The target is a bacterial DNA-binding transcriptional regulator of the ArsR family. The site is a mostly helical patch with adjoining loops, and the binder is a nanobody.

Target sequence: MSEDVFKALADPTRRTILDELVDRDGQSLFEICSRLAMKHGLALSRQAVSQHLAVLEAAGLVVPRREGRYKFHDLDTRPLDQIVTRWLTPRAPQATPASPAPGTHPTPEAPESTP

Starting nanobody: QLQLVESGGGLVQAGGSMRLSCAASGSFSDNISGWHRQAPGKQRELVAAIDEEDAAYDDSVKGRFTISRDNTKNTVYLQMNSLKVEDTAVYYCARGNLATGGPLYWGQGTQVTVSS

At the start, the nanobody's binding loops (CDR1, CDR2 and CDR3) and part of its framework meet a surface that includes the target's hydrophobic Phe30 and Met38 and positively charged Arg24 and Arg46. Residues are numbered sequentially along each chain, not by an antibody scheme. All structures and outcomes here come from computation, and none was measured experimentally.

## Variant 1

Binder Asp51 in CDR2 lies against target Phe30 and forms a salt bridge with Arg46, while Pro103 in CDR3 grazes target Ala43. What do the swaps D51N and P103S do?

Result: Predicted binding is about the same, so the start remains the running best. Asn51 keeps the Phe30 contact, and Ser103 has no steady partner. Binder Glu53 takes over the bridge to Arg46, which may offset the lost charge.

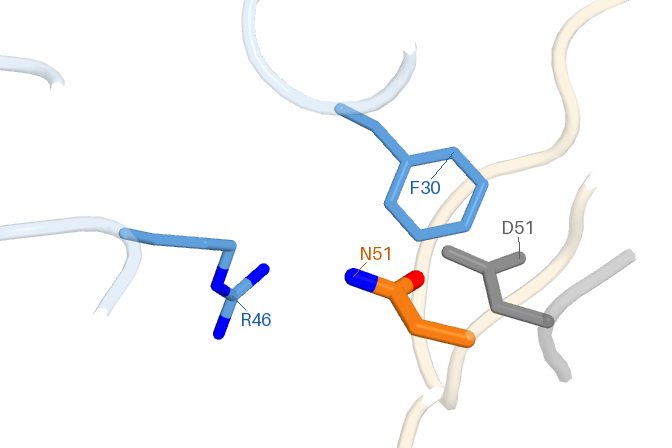
D51N beside target Phe30 and Arg46, with the old side chain gray, the new one orange and target residues blue. Throughout, dashed lines are the polar contacts of just the one model drawn; the text goes by what most predictions agree on, which may be fewer bonds.

## Variant 2

Like Asp51, binder Asp54 rests on target Phe30. How does the design fare when D51I and D54L make both hydrophobic?

Result: It ranks lower, and its position on the target is uncertain. Removing two acids near target Arg46 plausibly costs more than hydrophobic side chains gain beside Phe30.

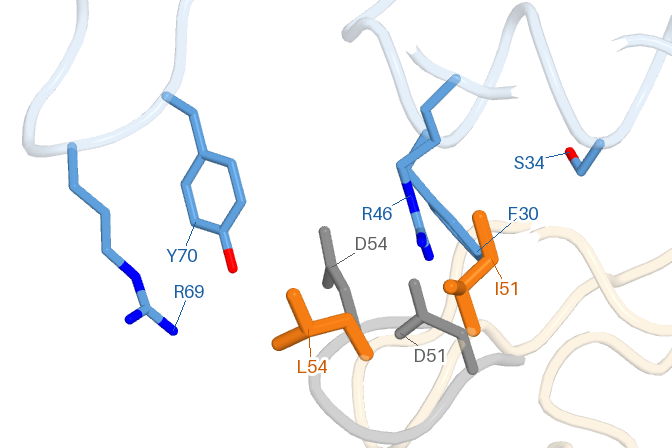
D51I and D54L overlaid on the earlier pose, near target Phe30, Ser34 and Arg46.

## Variant 3

Tyr57 in CDR2 brushes target Arg24. Leu98 in CDR3 contacts target Cys33 and Arg46, sharing a backbone hydrogen bond with the latter. What follows from Y57F and L98F?

Result: The ranking is essentially unchanged. Phe57 brushes target Glu31, while Phe98 meets Cys33, Ala37 and Ala43 but lacks the hydrogen bond. Gains and losses may cancel.

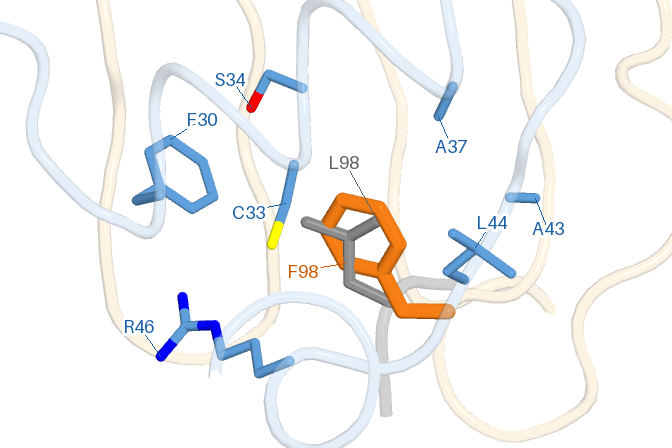
L98F among target Cys33, Ala37, Ala43 and Arg46.

## Variant 4

Gly34 in CDR1 and Gly102 in CDR3 only just reach target Met38 and Ala43, respectively. What happens when G34N and G102Y give them side chains?

Result: Predicted binding is weaker, and no reliable placement emerges. Either position may need glycine's small size or backbone freedom.

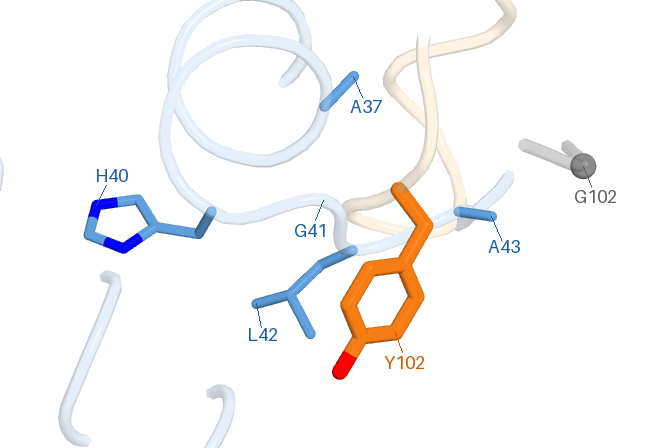
G102Y overlaid on the earlier pose, near target Ala37, Gly41 and Ala43.

## Variant 5

Binder Asp51 and Leu98 both engage target Arg46. How do D51P and L98Y compare with the running best?

Result: The variant is inferior by the score, with no dependable pose to inspect. Proline removes a charge and constrains the backbone, making it the likelier cause given that the aromatic Phe98 was tolerated, but neither swap is tested alone.

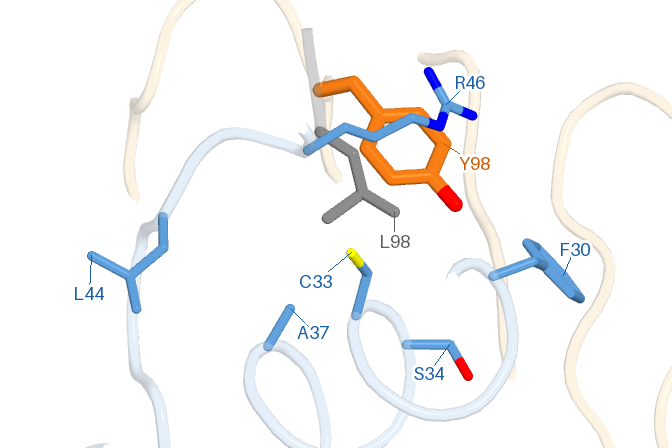
L98Y overlaid on the earlier pose, near target Phe30, Cys33 and Arg46.

## Variant 6

Ile32 in CDR1 nestles against target Phe30, Ser34 and Met38, and binder Asp51 pairs with target Arg46. What is the effect of I32L with D51I?

Result: This design is predicted to bind worse, and its contacts cannot be assigned with confidence. It shares D51I with variant 2, suggesting that isoleucine suits that position poorly, though Leu32 may contribute.

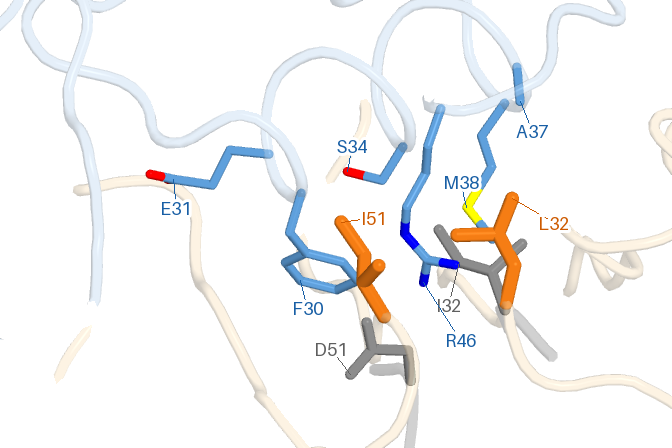
I32L and D51I overlaid on the earlier pose, near target Phe30, Met38 and Arg46.

## Variant 7

Binder Ile32 spans target Phe30, Ser34 and Met38, while Gly101 in CDR3 skims the target loop from Ala43 to Ser45. Where do I32M and G101V leave the design?

Result: It ranks about level with the start, which is still the running best. Met32 keeps Ser34 and Met38 but lets go of Phe30, and Val101 makes no lasting contact. Position 32 seems to tolerate this more flexible hydrophobic residue.

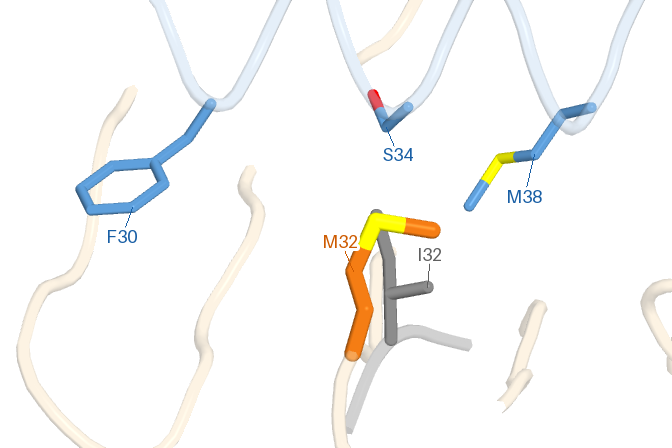
I32M beside target Phe30, Ser34 and Met38.

## Variant 8

Ile50 and Ala55 in CDR2 each make only glancing contact with target Phe30. What comes of I50V and A55T?

Result: Predicted binding is much stronger, and both swaps enter the running best. The new residues still only graze Phe30. Elsewhere, binder Arg44, Asp59 and Leu98 gain close contact with target Lys39, Arg24 and Phe30, respectively. Local contacts do not explain the gain, but the nanobody may settle differently against the site.

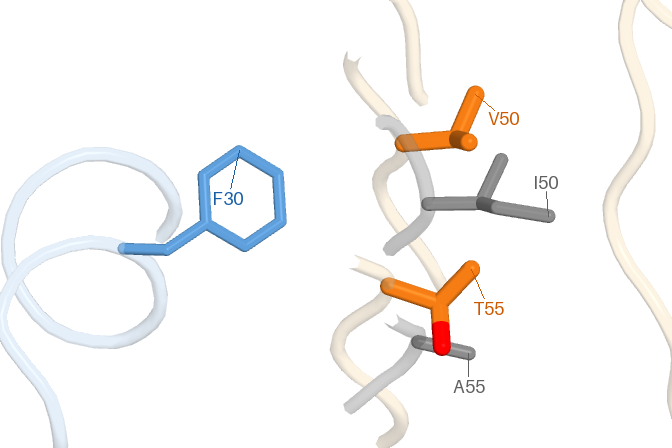
I50V and A55T beside target Phe30.

## Variant 9

Binder Val50 lies at the edge of target Phe30, and Thr100 in CDR3 at the edge of target Ser45. What happens with V50I and T100S?

Result: The variant ranks far lower. Ile50 still grazes Phe30, and Ser100 has no steady partner. Some contacts appear elsewhere, but the packing just gained against target Lys39 and Arg24 disappears. This hints that Val50 mattered in variant 8, although T100S prevents a clean attribution.

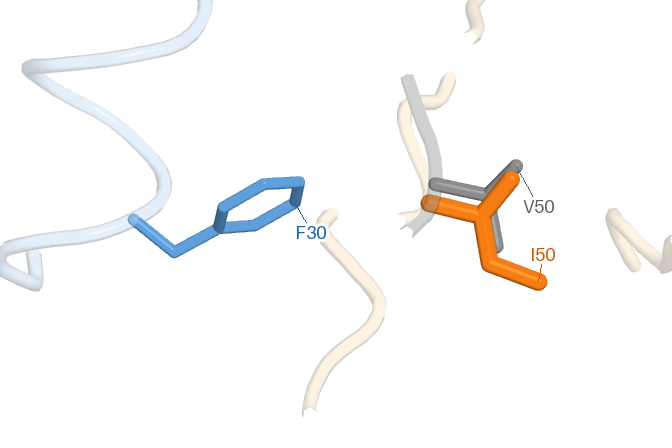
V50I beside target Phe30.

## Variant 10

Ser33 in CDR1 lightly touches target Met38, and binder Asp51 still bridges to target Arg46. How do the aromatic swaps S33F and D51Y fare?

Result: The design is predicted to bind far more weakly. Phe33 hardly reaches Met38, and Tyr51 lies against Phe30 and Arg46 without a salt bridge. Framework packing against target Lys39 and Arg24 is lost, so the added bulk may unseat the binder.

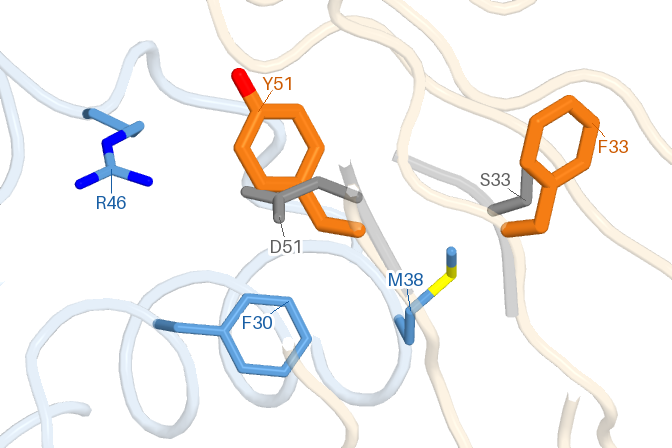
S33F and D51Y with target Phe30, Met38 and Arg46.

## Variant 11

Binder Ser33 grazes target Met38, while Leu98 contacts target Phe30, Cys33 and Arg46 and retains its backbone hydrogen bond. What do S33V and L98V bring?

Result: This variant ranks higher and becomes the running best, carrying both swaps forward. The pose shifts, with Val98 lying along target Ala43, Leu44 and Ser45 while Val33 stays marginal. Binder Glu53 and Asp54 both gain salt bridges to Arg46. The shorter side chain at 98 may allow an arrangement whose charge pairing outweighs the lost backbone hydrogen bonds to target Arg46 and Ala43.

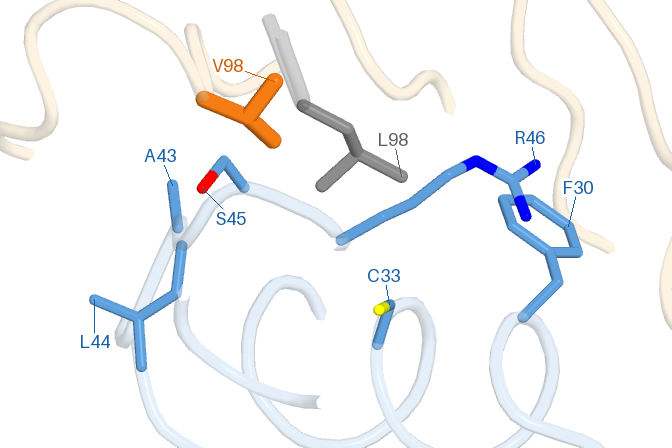
L98V with target Ala43, Leu44, Ser45 and Arg46.

## Variant 12

In CDR3, Val98 lines the target loop, and Leu104 covers target Ala37 and Met38. What is the outcome of shortening both through V98A and L104T?

Result: Predicted binding is far weaker, with no trustworthy placement. Both swaps remove hydrophobic surface, probably leaving CDR3 too little to hold against the target.

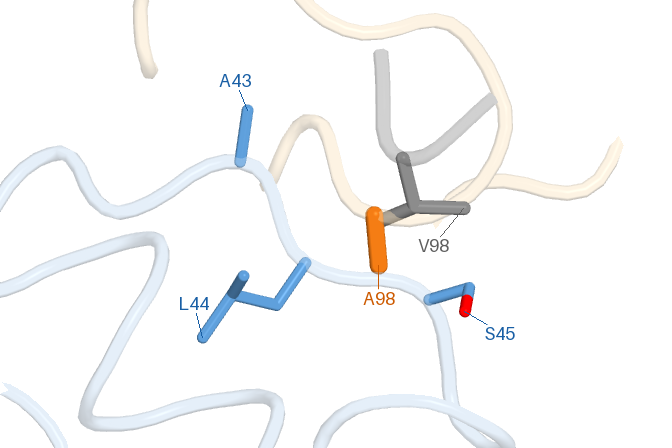
V98A beside target Ala43, Leu44 and Ser45.

## Variant 13

In CDR2, Glu53 forms a salt bridge with target Arg46, and Ala56 sits against target Phe30 and Glu31. How do E53A and A56S affect the ranking?

Result: It hardly moves, and neither swap is kept. Ala53 loses the bridge, while Ser56 keeps its neighbors and adds a hydrogen bond to target Ser34. That bond may compensate, or Glu53 may be dispensable while binder Asp51 and Asp54 remain.

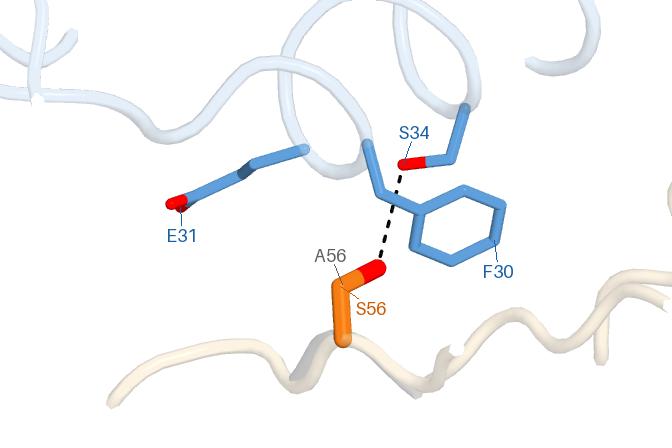
A56S with target Phe30, Glu31 and Ser34.

## Variant 14

Binder Val33 brushes target Met38, and Leu104 rests on both Ala37 and Met38. What follows from V33N and L104G?

Result: By the score the variant is far inferior, and its pose is unresolved. As in variant 12, Leu104 is gone, which suggests that its hydrophobic cover matters, though each case includes another swap.

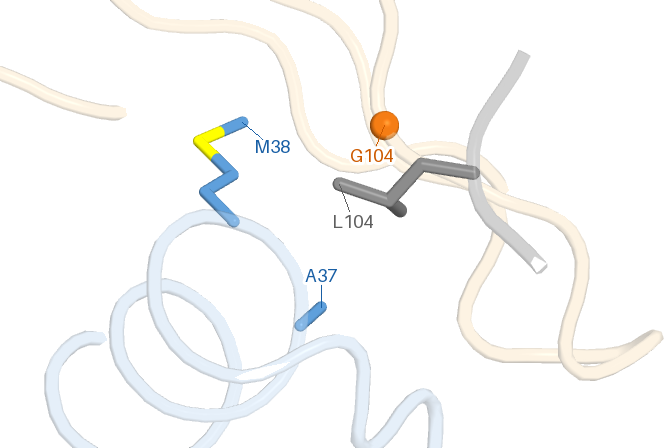
L104G beside target Ala37 and Met38.

## Variant 15

Binder Ala56 contacts target Phe30 and Glu31, and Val98 follows the target loop from Ala43 to Ser45. How does the design respond to A56H and V98L?

Result: It is predicted to bind much worse. His56 keeps the same neighbors, while Leu98 returns to target Phe30, Cys33 and Arg46. Binder Glu53 and Asp54 lose their bridges to Arg46, a plausible cause of the drop.

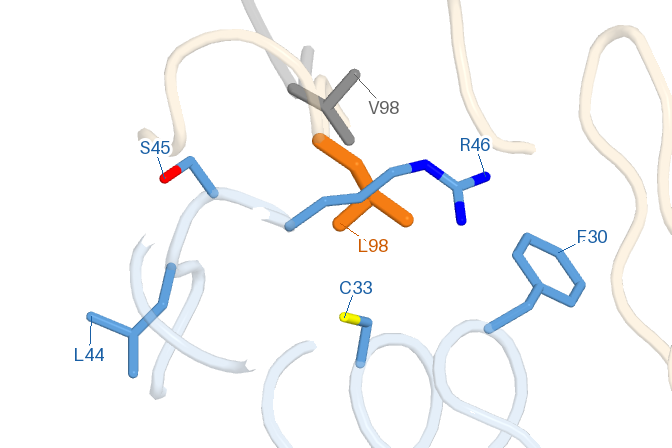
V98L near target Phe30, Cys33 and Arg46, with the old binder overlaid on the new pose.

## Variant 16

Binder Val98 contacts target Ala43, Leu44 and Ser45 in the running best. What does V98L do alone?

Result: The design ranks far lower. Leu98 regains its backbone hydrogen bond to target Arg46, yet the Glu53 and Asp54 bridges again vanish. This isolates a preference for valine in this background, probably through the pose it permits. V98L could also account for variant 15, leaving the effect of His56 unknown.

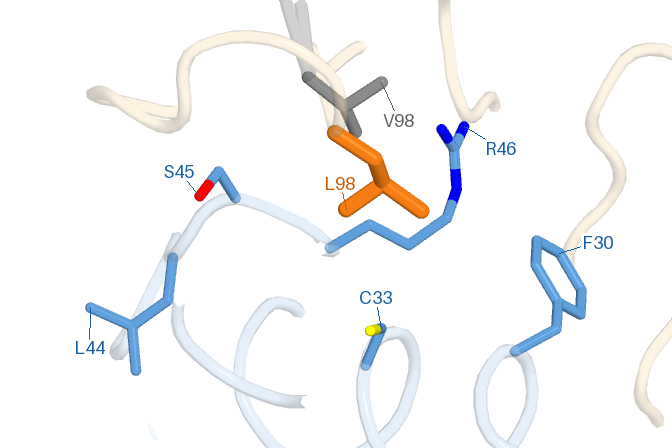
V98L near target Leu44, Ser45 and Arg46, with the old binder overlaid on the new pose.

## Variant 17

Gly96 in CDR3 makes faint contact with target Met38 and Ala43. What happens when G96A adds a methyl group?

Result: The variant is predicted to bind more tightly and becomes the running best. Ala96 lightly touches target Ala37 as well, and binder Ile32 trades target Ala37 for Cys33. These small changes do not clearly explain the gain, though alanine may stiffen the loop or fill a small gap.

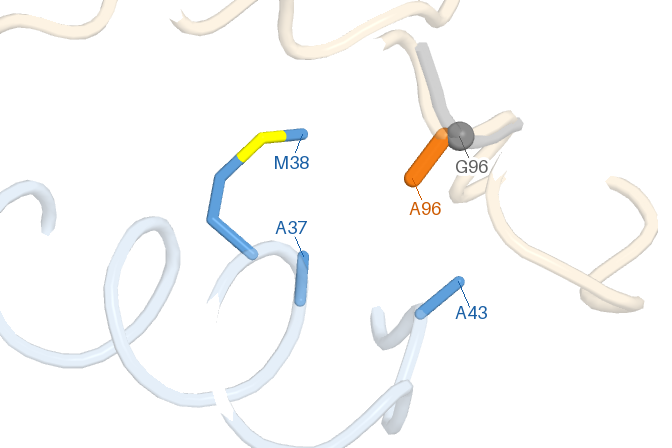
G96A with target Ala37, Met38 and Ala43.

## The best design and what the target favors

Variant 17 is the best overall, carrying S33V, I50V, A55T, G96A and L98V. It ranks far higher than the start, and its interface is predicted with confidence.

Final nanobody: QLQLVESGGGLVQAGGSMRLSCAASGSFSDNIVGWHRQAPGKQRELVAAVDEEDTAYDDSVKGRFTISRDNTKNTVYLQMNSLKVEDTAVYYCARANVATGGPLYWGQGTQVTVSS

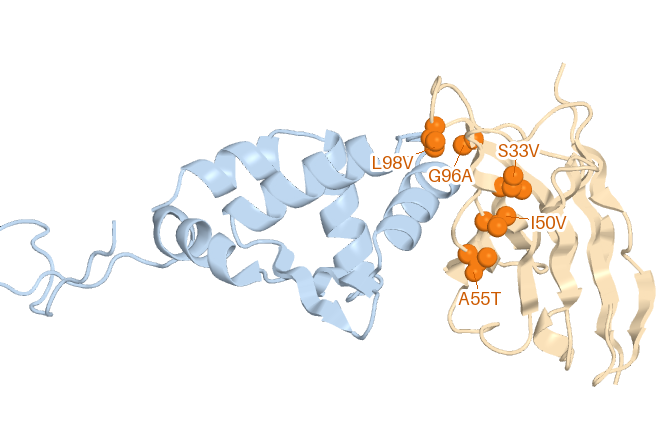
The final complex, with the target pale blue, the binder pale orange and side chains that differ from the start as orange spheres.

The predictions favor a binder that covers target Phe30 and Met38 and offers acids to Arg46. Binder Ile32 spans both hydrophobic residues, with Ala49 and Ala56 also against Phe30, and His36, Leu46 and Leu104 against Met38. Binder Asp51, Glu53 and Asp54 pair with Arg46, and Asp59 with target Arg24. Variants lacking the charge at either 51 or 53 hold their rank, so one acid appears expendable.

In CDR3, the predictions favor valine over leucine at 98 and alanine over glycine at 96. Val50 and Thr55 in CDR2 are favored as a pair despite little direct contact, while Val33 has no separately demonstrated benefit.

The other cautions come from paired swaps and are less certain. The predictions argue against hydrophobic residues or proline at 51, against enlarging Gly34 and Gly102 together, and against replacing Leu104 with a small or polar residue.